# Mutating an antibody Fv against a Nitrospinota glutaredoxin

The target was a glutaredoxin from Nitrospinota, possibly just one domain of the protein: MKSISLIYSSSCPNYKPTRQMLEEIGLAFIEINQDDLHEGCFGKNFSSPTVLVDNDIVIFGGETDSSEGACTTNLPDNEELRNLLSGLT

The starting antibody Fv: VH: EVQLVQSGPEVKKPGASIKVSCRASGYTFRRFGITWVRQAPGQGLEWMGWINSYNGKTNSAQKFQGRVTMTTDTSTSTAYMEVRSLRSDDTAVYYCARFGGGLTGDEEDDYWGQGTLVTVSS VL: DIVMTQSPLSLPVTLGQPASISCRSSRGLDTSNGINHLNWFQQRPGQSPRRLIHNASNRDSGVPDRFSGSGSRTDFTLKISRVEAEDVGVYYCMQTKDDPYTFGQGTKVEIK

Co-folded model of the target and the binder:
């Protein structure tokens, strides 16, 4: 069973369209709010938003050297996200 | 099962260096940071620093900056902590630990190495 | 640095009786979402530490329910509802809100 994680920070509100798209696709996912993580946590290493499968495979977003304020650019639209997630259900 | 196994005890002279190893098994090493904590004889716990096993980023307590180096080797799932310019007050048990620091920060149990006694005496 | 202050530093208890340990921080440990980055550790004689509580009140796996954590911001408490012989050891609070992470001084729990 594959898991989907949405990693985000409130300082980068551009995650909200991604959350909406995941909900519309109807896939179960776990939200990981970086604001609640301490500095040494692996989850802090990602830009906001990042979508992972099985807490490993980056669908979009990714790791950054910046600890805070790293916002993902070039967010997928609904069709792009569906394609990226196709075959994972 | 998760295990952290540390290198054995050492006796060092002042001014020497010590490199303690911490070999991890039973989990995906790069998914969790490693924290180093020491405990002088009869004393409390003292945080030394953490290393992010994925990207190698570190942070350490100010008193250790400049003479402590933390590294990882992902191919062997091993963390290392080196203390240079040892002083007698560096005599302590040195622990590596995985606590917190996973993807979600709070869902995983902690695991500690067995400790490495480093004695610094002339 | 955030200073963590425990009280008492020595806590003799009678088997089967409750025990309570206080930990205070010099700054708030809460996030904007109300998560408190306060941890409680147990170190039994001759052993490595073990975390009992994370995020102020969440028990780690395998920790008996006689252990509970409470509090927020700067004031935190670890309670043992009925002390057992295996609970002898030193208990530490530790904050992970800001680097450097800092421990309290420790509270030695022993059976009187």

Binder residues carry H: for the heavy chain or L: for the light chain, and target residues have no prefix. Numbering is sequential along each chain. Nothing was measured in the lab: all structures and binding effects are computational predictions.

The site centered on the target's loops and short helical stretches from D36 to F46, next to strand residues I32, L52 and D56. In the starting model, CDR-H3 made backbone hydrogen bonds with F42 and reached toward I32 and L52. CDR-H1 formed salt bridges with D56, CDR-H2 lay against E39, G40, F42 and E63, and the light chain held D36 and H38.

Each mutant was built on the best design so far, the incumbent, and compared with it.

## 1. H:W50H and H:Y54V

Both mutations were in CDR-H2, where H:W50 rested on E39 and G40, and H:Y54 on F42 and E63. The predicted effect was negative, and the mutant could not be placed reliably on the target. Shrinking two aromatic side chains may have removed too much contact surface, but their effects could not be separated.

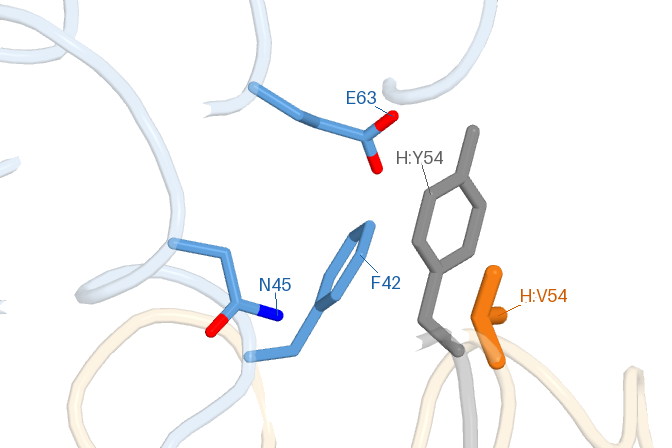
H:Y54V superimposed on the earlier pose near F42, N45 and E63, with the old side chain gray, the new one orange and target residues blue. Dashes in these pictures mark polar contacts in a single prediction; a bond that most other predictions lack is treated as absent in the text.

## 2. H:E108L

H:E108, in CDR-H3, had no consistent contact with the target. With leucine there, predicted affinity was lower and the binding pose was uncertain. The contacts did not explain this, though the glutamate may have helped shape the loop.

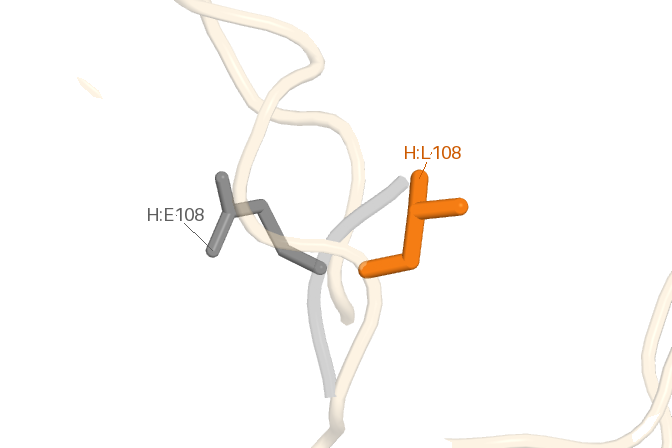
H:E108L superimposed on the earlier pose, with no target residue close enough to draw.

## 3. L:T96Y

L:T96 in CDR-L3 sat against H38. The tyrosine mutant was a poorer predicted binder, with no dependable pose. A large ring plausibly crowded H38, which was already flanked by L:H37 and L:Y101.

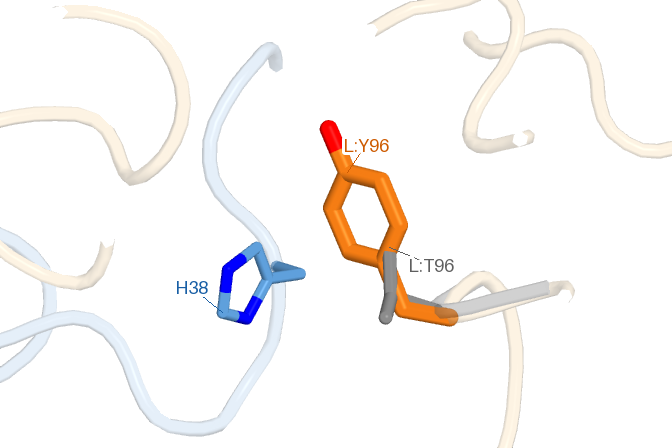
L:T96Y beside H38, superimposed on the earlier pose.

## 4. H:R31N and H:G102M

H:R31 in CDR-H1 touched F42, N55 and D56, with a hydrogen bond to the N55 backbone and a salt bridge to D56. H:G102 in CDR-H3 made a backbone hydrogen bond with F42.

By the model, this mutant was less likely to bind, and its placement was unclear. Asparagine cannot form a salt bridge, and methionine adds bulk where two backbones meet. Either could have been responsible.

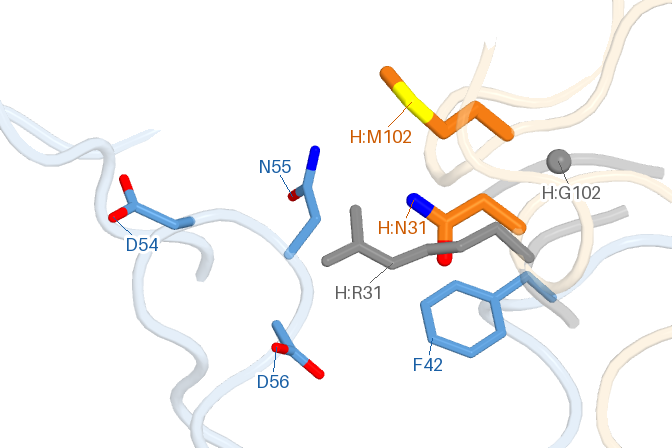
H:R31N and H:G102M with F42, D54, N55 and D56.

## 5. H:T104A

H:T104 in CDR-H3 leaned on I32. Replacing it with alanine left predicted affinity essentially unchanged. H:A104 only grazed I32 and L37, suggesting that the threonine's packing had contributed little. The incumbent stayed.

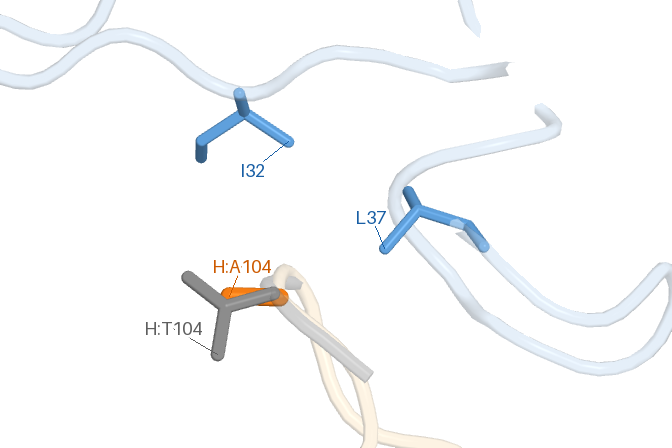
H:T104A with I32 and L37.

## 6. H:Y54V and H:T104W

This pair replaced the tyrosine lying on F42 and E63 and the threonine touching I32. It was inferior by the score and gave no trustworthy pose. Tryptophan may have been too big for the space beside I32, but H:Y54V had also been in mutant 1 and remained a suspect.

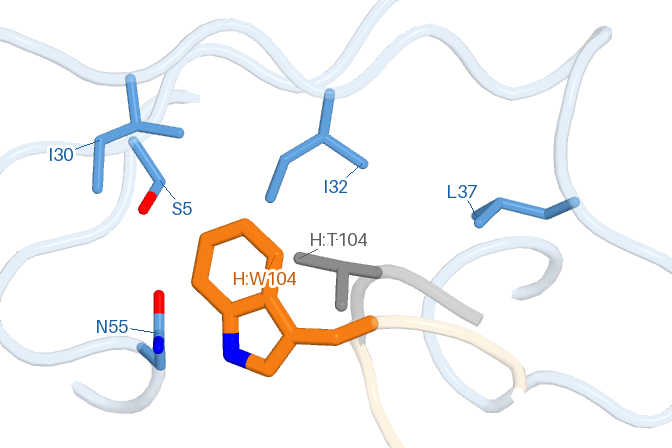
H:T104W with S5, I30, I32, L37 and N55.

## 7. H:W50Y and L:N33A

H:W50 covered E39 and G40, while L:N33 in CDR-L1 packed against D36 and hydrogen-bonded to it. Predicted affinity fell, and the model settled on no clear pose. Alanine cannot keep that side-chain bond, and tyrosine offers less flat surface than tryptophan, so both were plausible causes.

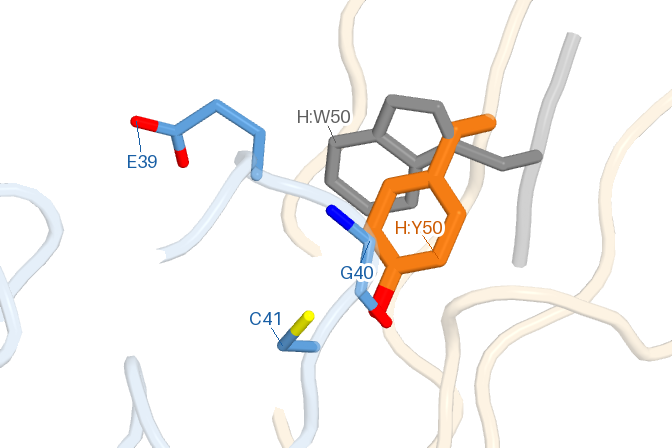
H:W50Y with E39, G40 and C41.

## 8. H:R31K

Lysine replaced the arginine that contacted F42, N55 and D56. The predicted effect was neutral, so the starting design remained the incumbent. H:K31 kept the F42 packing and the D56 salt bridge but lost N55. A long, positive side chain appeared to be enough here.

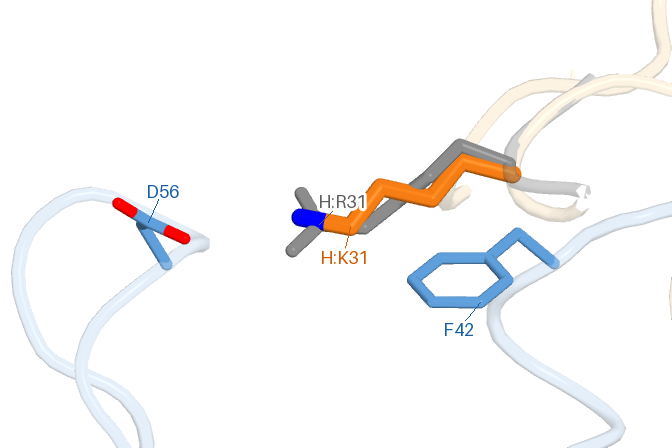
H:R31K with F42 and D56, the old binder superimposed on the new pose.

## 9. H:Y54P and L:D99S

H:Y54 lay on F42 and E63, and L:D99 in CDR-L3 just brushed E39. This mutant was a far better predicted binder and became the incumbent.

H:P54 still touched F42, while L:S99 had no steady contact. Elsewhere, H:R30 switched its salt bridge from D56 to E63, H:K57 gained one with E39, and H:G102 added a backbone hydrogen bond with G43.

Proline may have stiffened CDR-H2 in a way valine could not, and removing the aspartate may have relieved repulsion with E39. Neither mutation was tested alone, so the gain belonged to the pair.

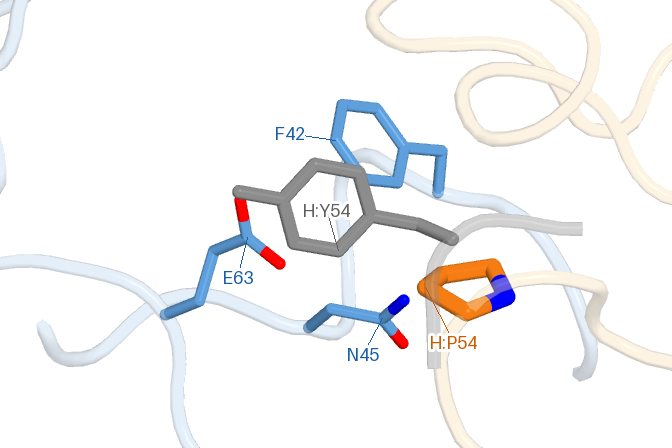
H:Y54P with F42, N45 and E63.

## 10. H:N52H and H:N55Y

In the incumbent's CDR-H2, H:N52 hydrogen-bonded to N45, and H:N55 lightly touched N45 and D65. The predicted effect of the two mutations was negative.

H:H52 kept the N45 bond, added one to the G40 backbone and packed along G40 to F42, while H:Y55 reached E63. Other hydrogen bonds formed with E39 and G43, but the H:K57–E39 salt bridge, the H:G102–G43 bond and the packing of H:R31 on D56 disappeared. The larger rings seemed to have shifted the fit more than their new contacts could repay.

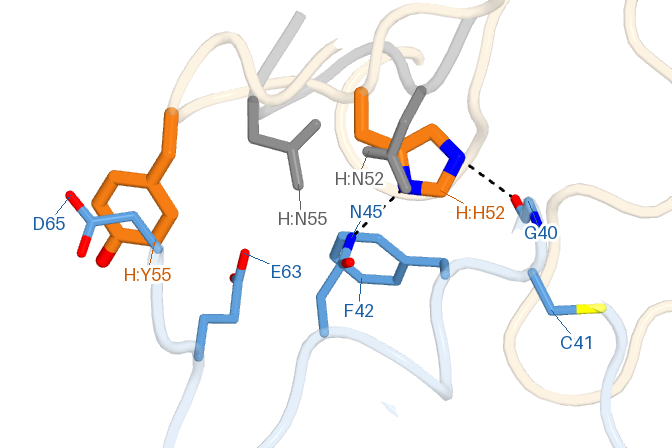
H:N52H and H:N55Y with G40, C41, F42, N45, E63 and D65.

## 11. H:R31K and H:L103V

H:R31 contacted F42, the N55 backbone and D56. H:L103 in CDR-H3 sat in a mostly hydrophobic pocket formed by I32, F42, F46, L52 and N55. Predicted affinity was much lower.

H:V103 reached only F42 and N55, and H:K31 merely packed against D56. The H:K57–E39 salt bridge and L:Y101–H38 hydrogen bond were also lost. An underfilled pocket was the likelier cause, since H:R31K alone had been neutral, although on an earlier design.

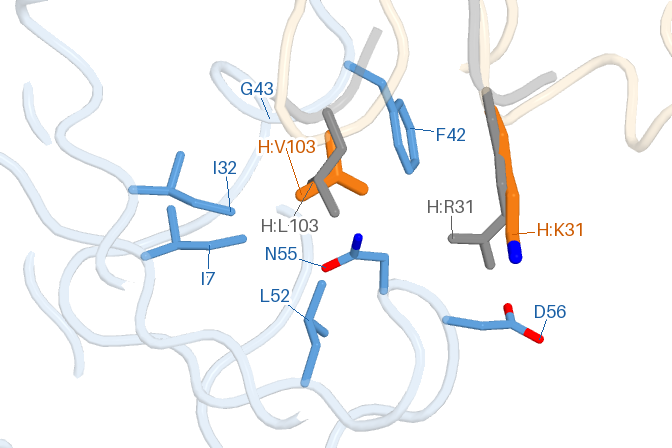
H:L103V and H:R31K with I7, I32, F42, G43, L52, N55 and D56.

## 12. H:G33E

H:G33 in CDR-H1 made no lasting contact with the target. The glutamate mutant was superior by the score and took over as the incumbent.

H:E33 hydrogen-bonded to H38 and packed against G40, apparently filling unused space with a group that could pair with histidine. L:S99 gained a hydrogen bond to E39, while the H:K57–E39 salt bridge and the packing of L:H37 on L37 were lost.

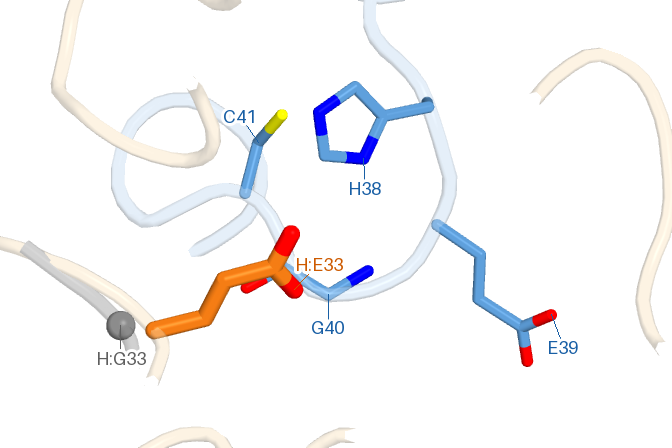
H:G33E with H38, E39, G40 and C41.

## 13. L:P100S

L:P100 in CDR-L3 had no regular target contact. With serine there, the design was more likely to bind, by the model, and it became the incumbent.

L:S100 did not engage the target either. However, the H:K57–E39 salt bridge returned, and L:S99 traded its hydrogen bond with E39 for packing. The effect was probably indirect, perhaps through a less constrained CDR-L3.

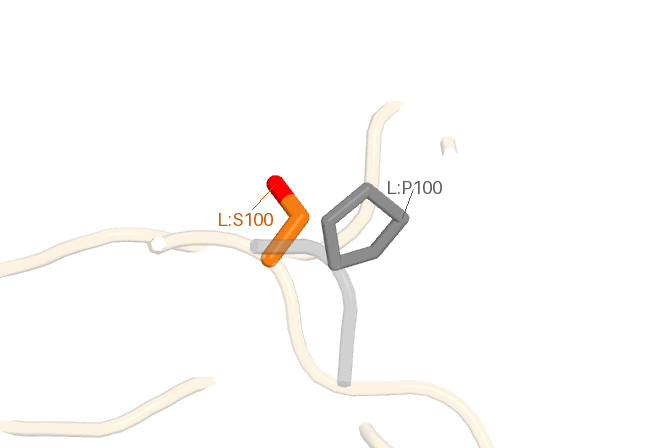
L:P100S, with no target residue near enough to show.

## 14. H:L103N and L:S99N

H:L103 filled the pocket of I32, F42, F46, L52 and N55, and L:S99 rested on E39. The double asparagine mutant was a far poorer predicted binder.

H:N103 packed only against F42 and made a backbone bond with G43. L:N99 kept the E39 packing and bonded to its backbone. The H:G101–F42 and H:D106–H38 hydrogen bonds vanished, and L:Y101 replaced L:T96 in packing on H38. A polar amide probably suited the greasy pocket badly, though L:S99N could have contributed.

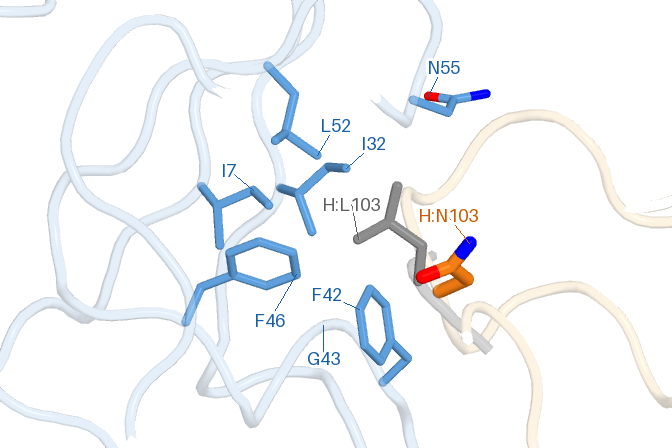
H:L103N with I7, I32, F42, G43, F46, L52 and N55.

## 15. H:L103F

This time the leucine in the same pocket became phenylalanine, with no other change. Predicted affinity was lower, even though H:F103 kept all of leucine's partners and also reached I7. Taken with the valine and asparagine mutants, this suggested that the pocket selected for shape as well as hydrophobicity, and that a rigid ring fitted less comfortably.

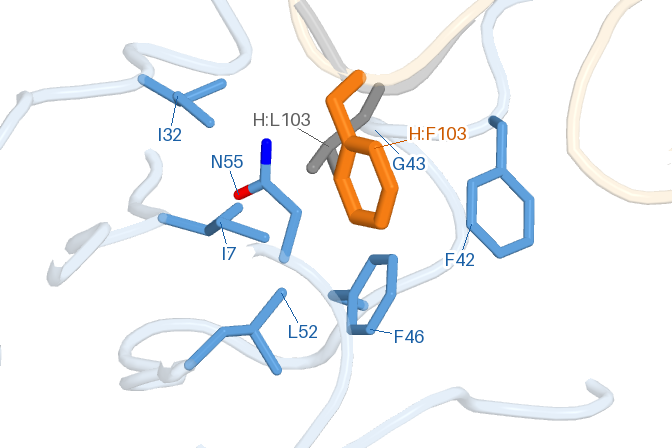
H:L103F with I7, I32, F42, G43, F46, L52 and N55.

## 16. H:N52R

H:N52 now hydrogen-bonded to both N45 and the G40 backbone. The predicted effect of arginine was strongly negative. H:R52 kept the N45 bond and packed on G40, but its backbone partner became E39. That modest change did not account for so large a drop. As with histidine, the side chain may have been too bulky for the spot.

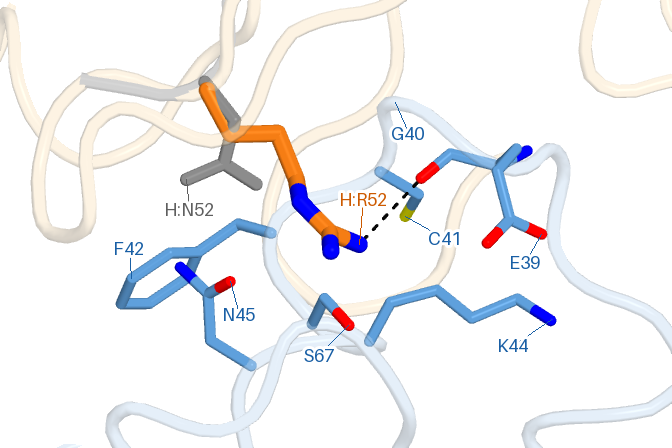
H:N52R with E39, G40, C41, F42, K44, N45 and S67.

## The best design and what the target wants

Mutant 13 was the best overall, carrying H:G33E, H:Y54P, L:D99S and L:P100S. It was a far better predicted binder than the start, with a confidently modelled interface.

Its sequence: VH: EVQLVQSGPEVKKPGASIKVSCRASGYTFRRFEITWVRQAPGQGLEWMGWINSPNGKTNSAQKFQGRVTMTTDTSTSTAYMEVRSLRSDDTAVYYCARFGGGLTGDEEDDYWGQGTLVTVSS VL: DIVMTQSPLSLPVTLGQPASISCRSSRGLDTSNGINHLNWFQQRPGQSPRRLIHNASNRDSGVPDRFSGSGSRTDFTLKISRVEAEDVGVYYCMQTKDSSYTFGQGTKVEIK

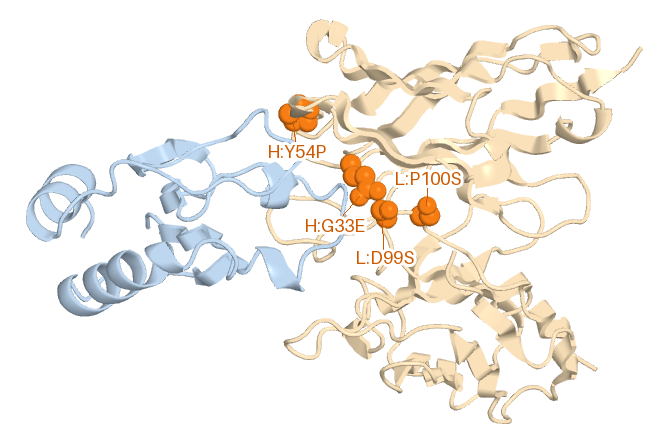
The final complex, with the target pale blue, the binder pale orange and side chains that differ from the start as orange spheres.

The predictions favored a hydrophobic anchor around F42: leucine at H:103 in the pocket, with glycines H:G101 and H:G102 bonding to the backbone of F42 and G43. Alanine served as well as threonine at H:104.

Along H38 to N45, they favored the broad ring of H:W50, a compact hydrogen-bonding asparagine at H:52, and glutamate at H:33, which kept its G40 packing in the final model but not its H38 bond. Proline at H:54 with serine at L:99 was favored as a pair, as was serine at L:100 on its own.

Positive side chains suited the acidic rim, with H:R30 at E63 and H:K57 at E39, while H:R31 covered F42 and N55. Mostly polar residues held the other edge: L:T31, L:N33 and L:H37 at D36, and L:T96, L:Y101 and H:D106 at H38. Many of these roles rested on modelled contacts alone.

The predictions argued against a smaller, polar or aromatic residue at H:103, extra bulk at H:52 or L:96, and leucine at H:108. More contacts did not necessarily mean higher predicted affinity; a side chain that matched the available space appeared to matter more.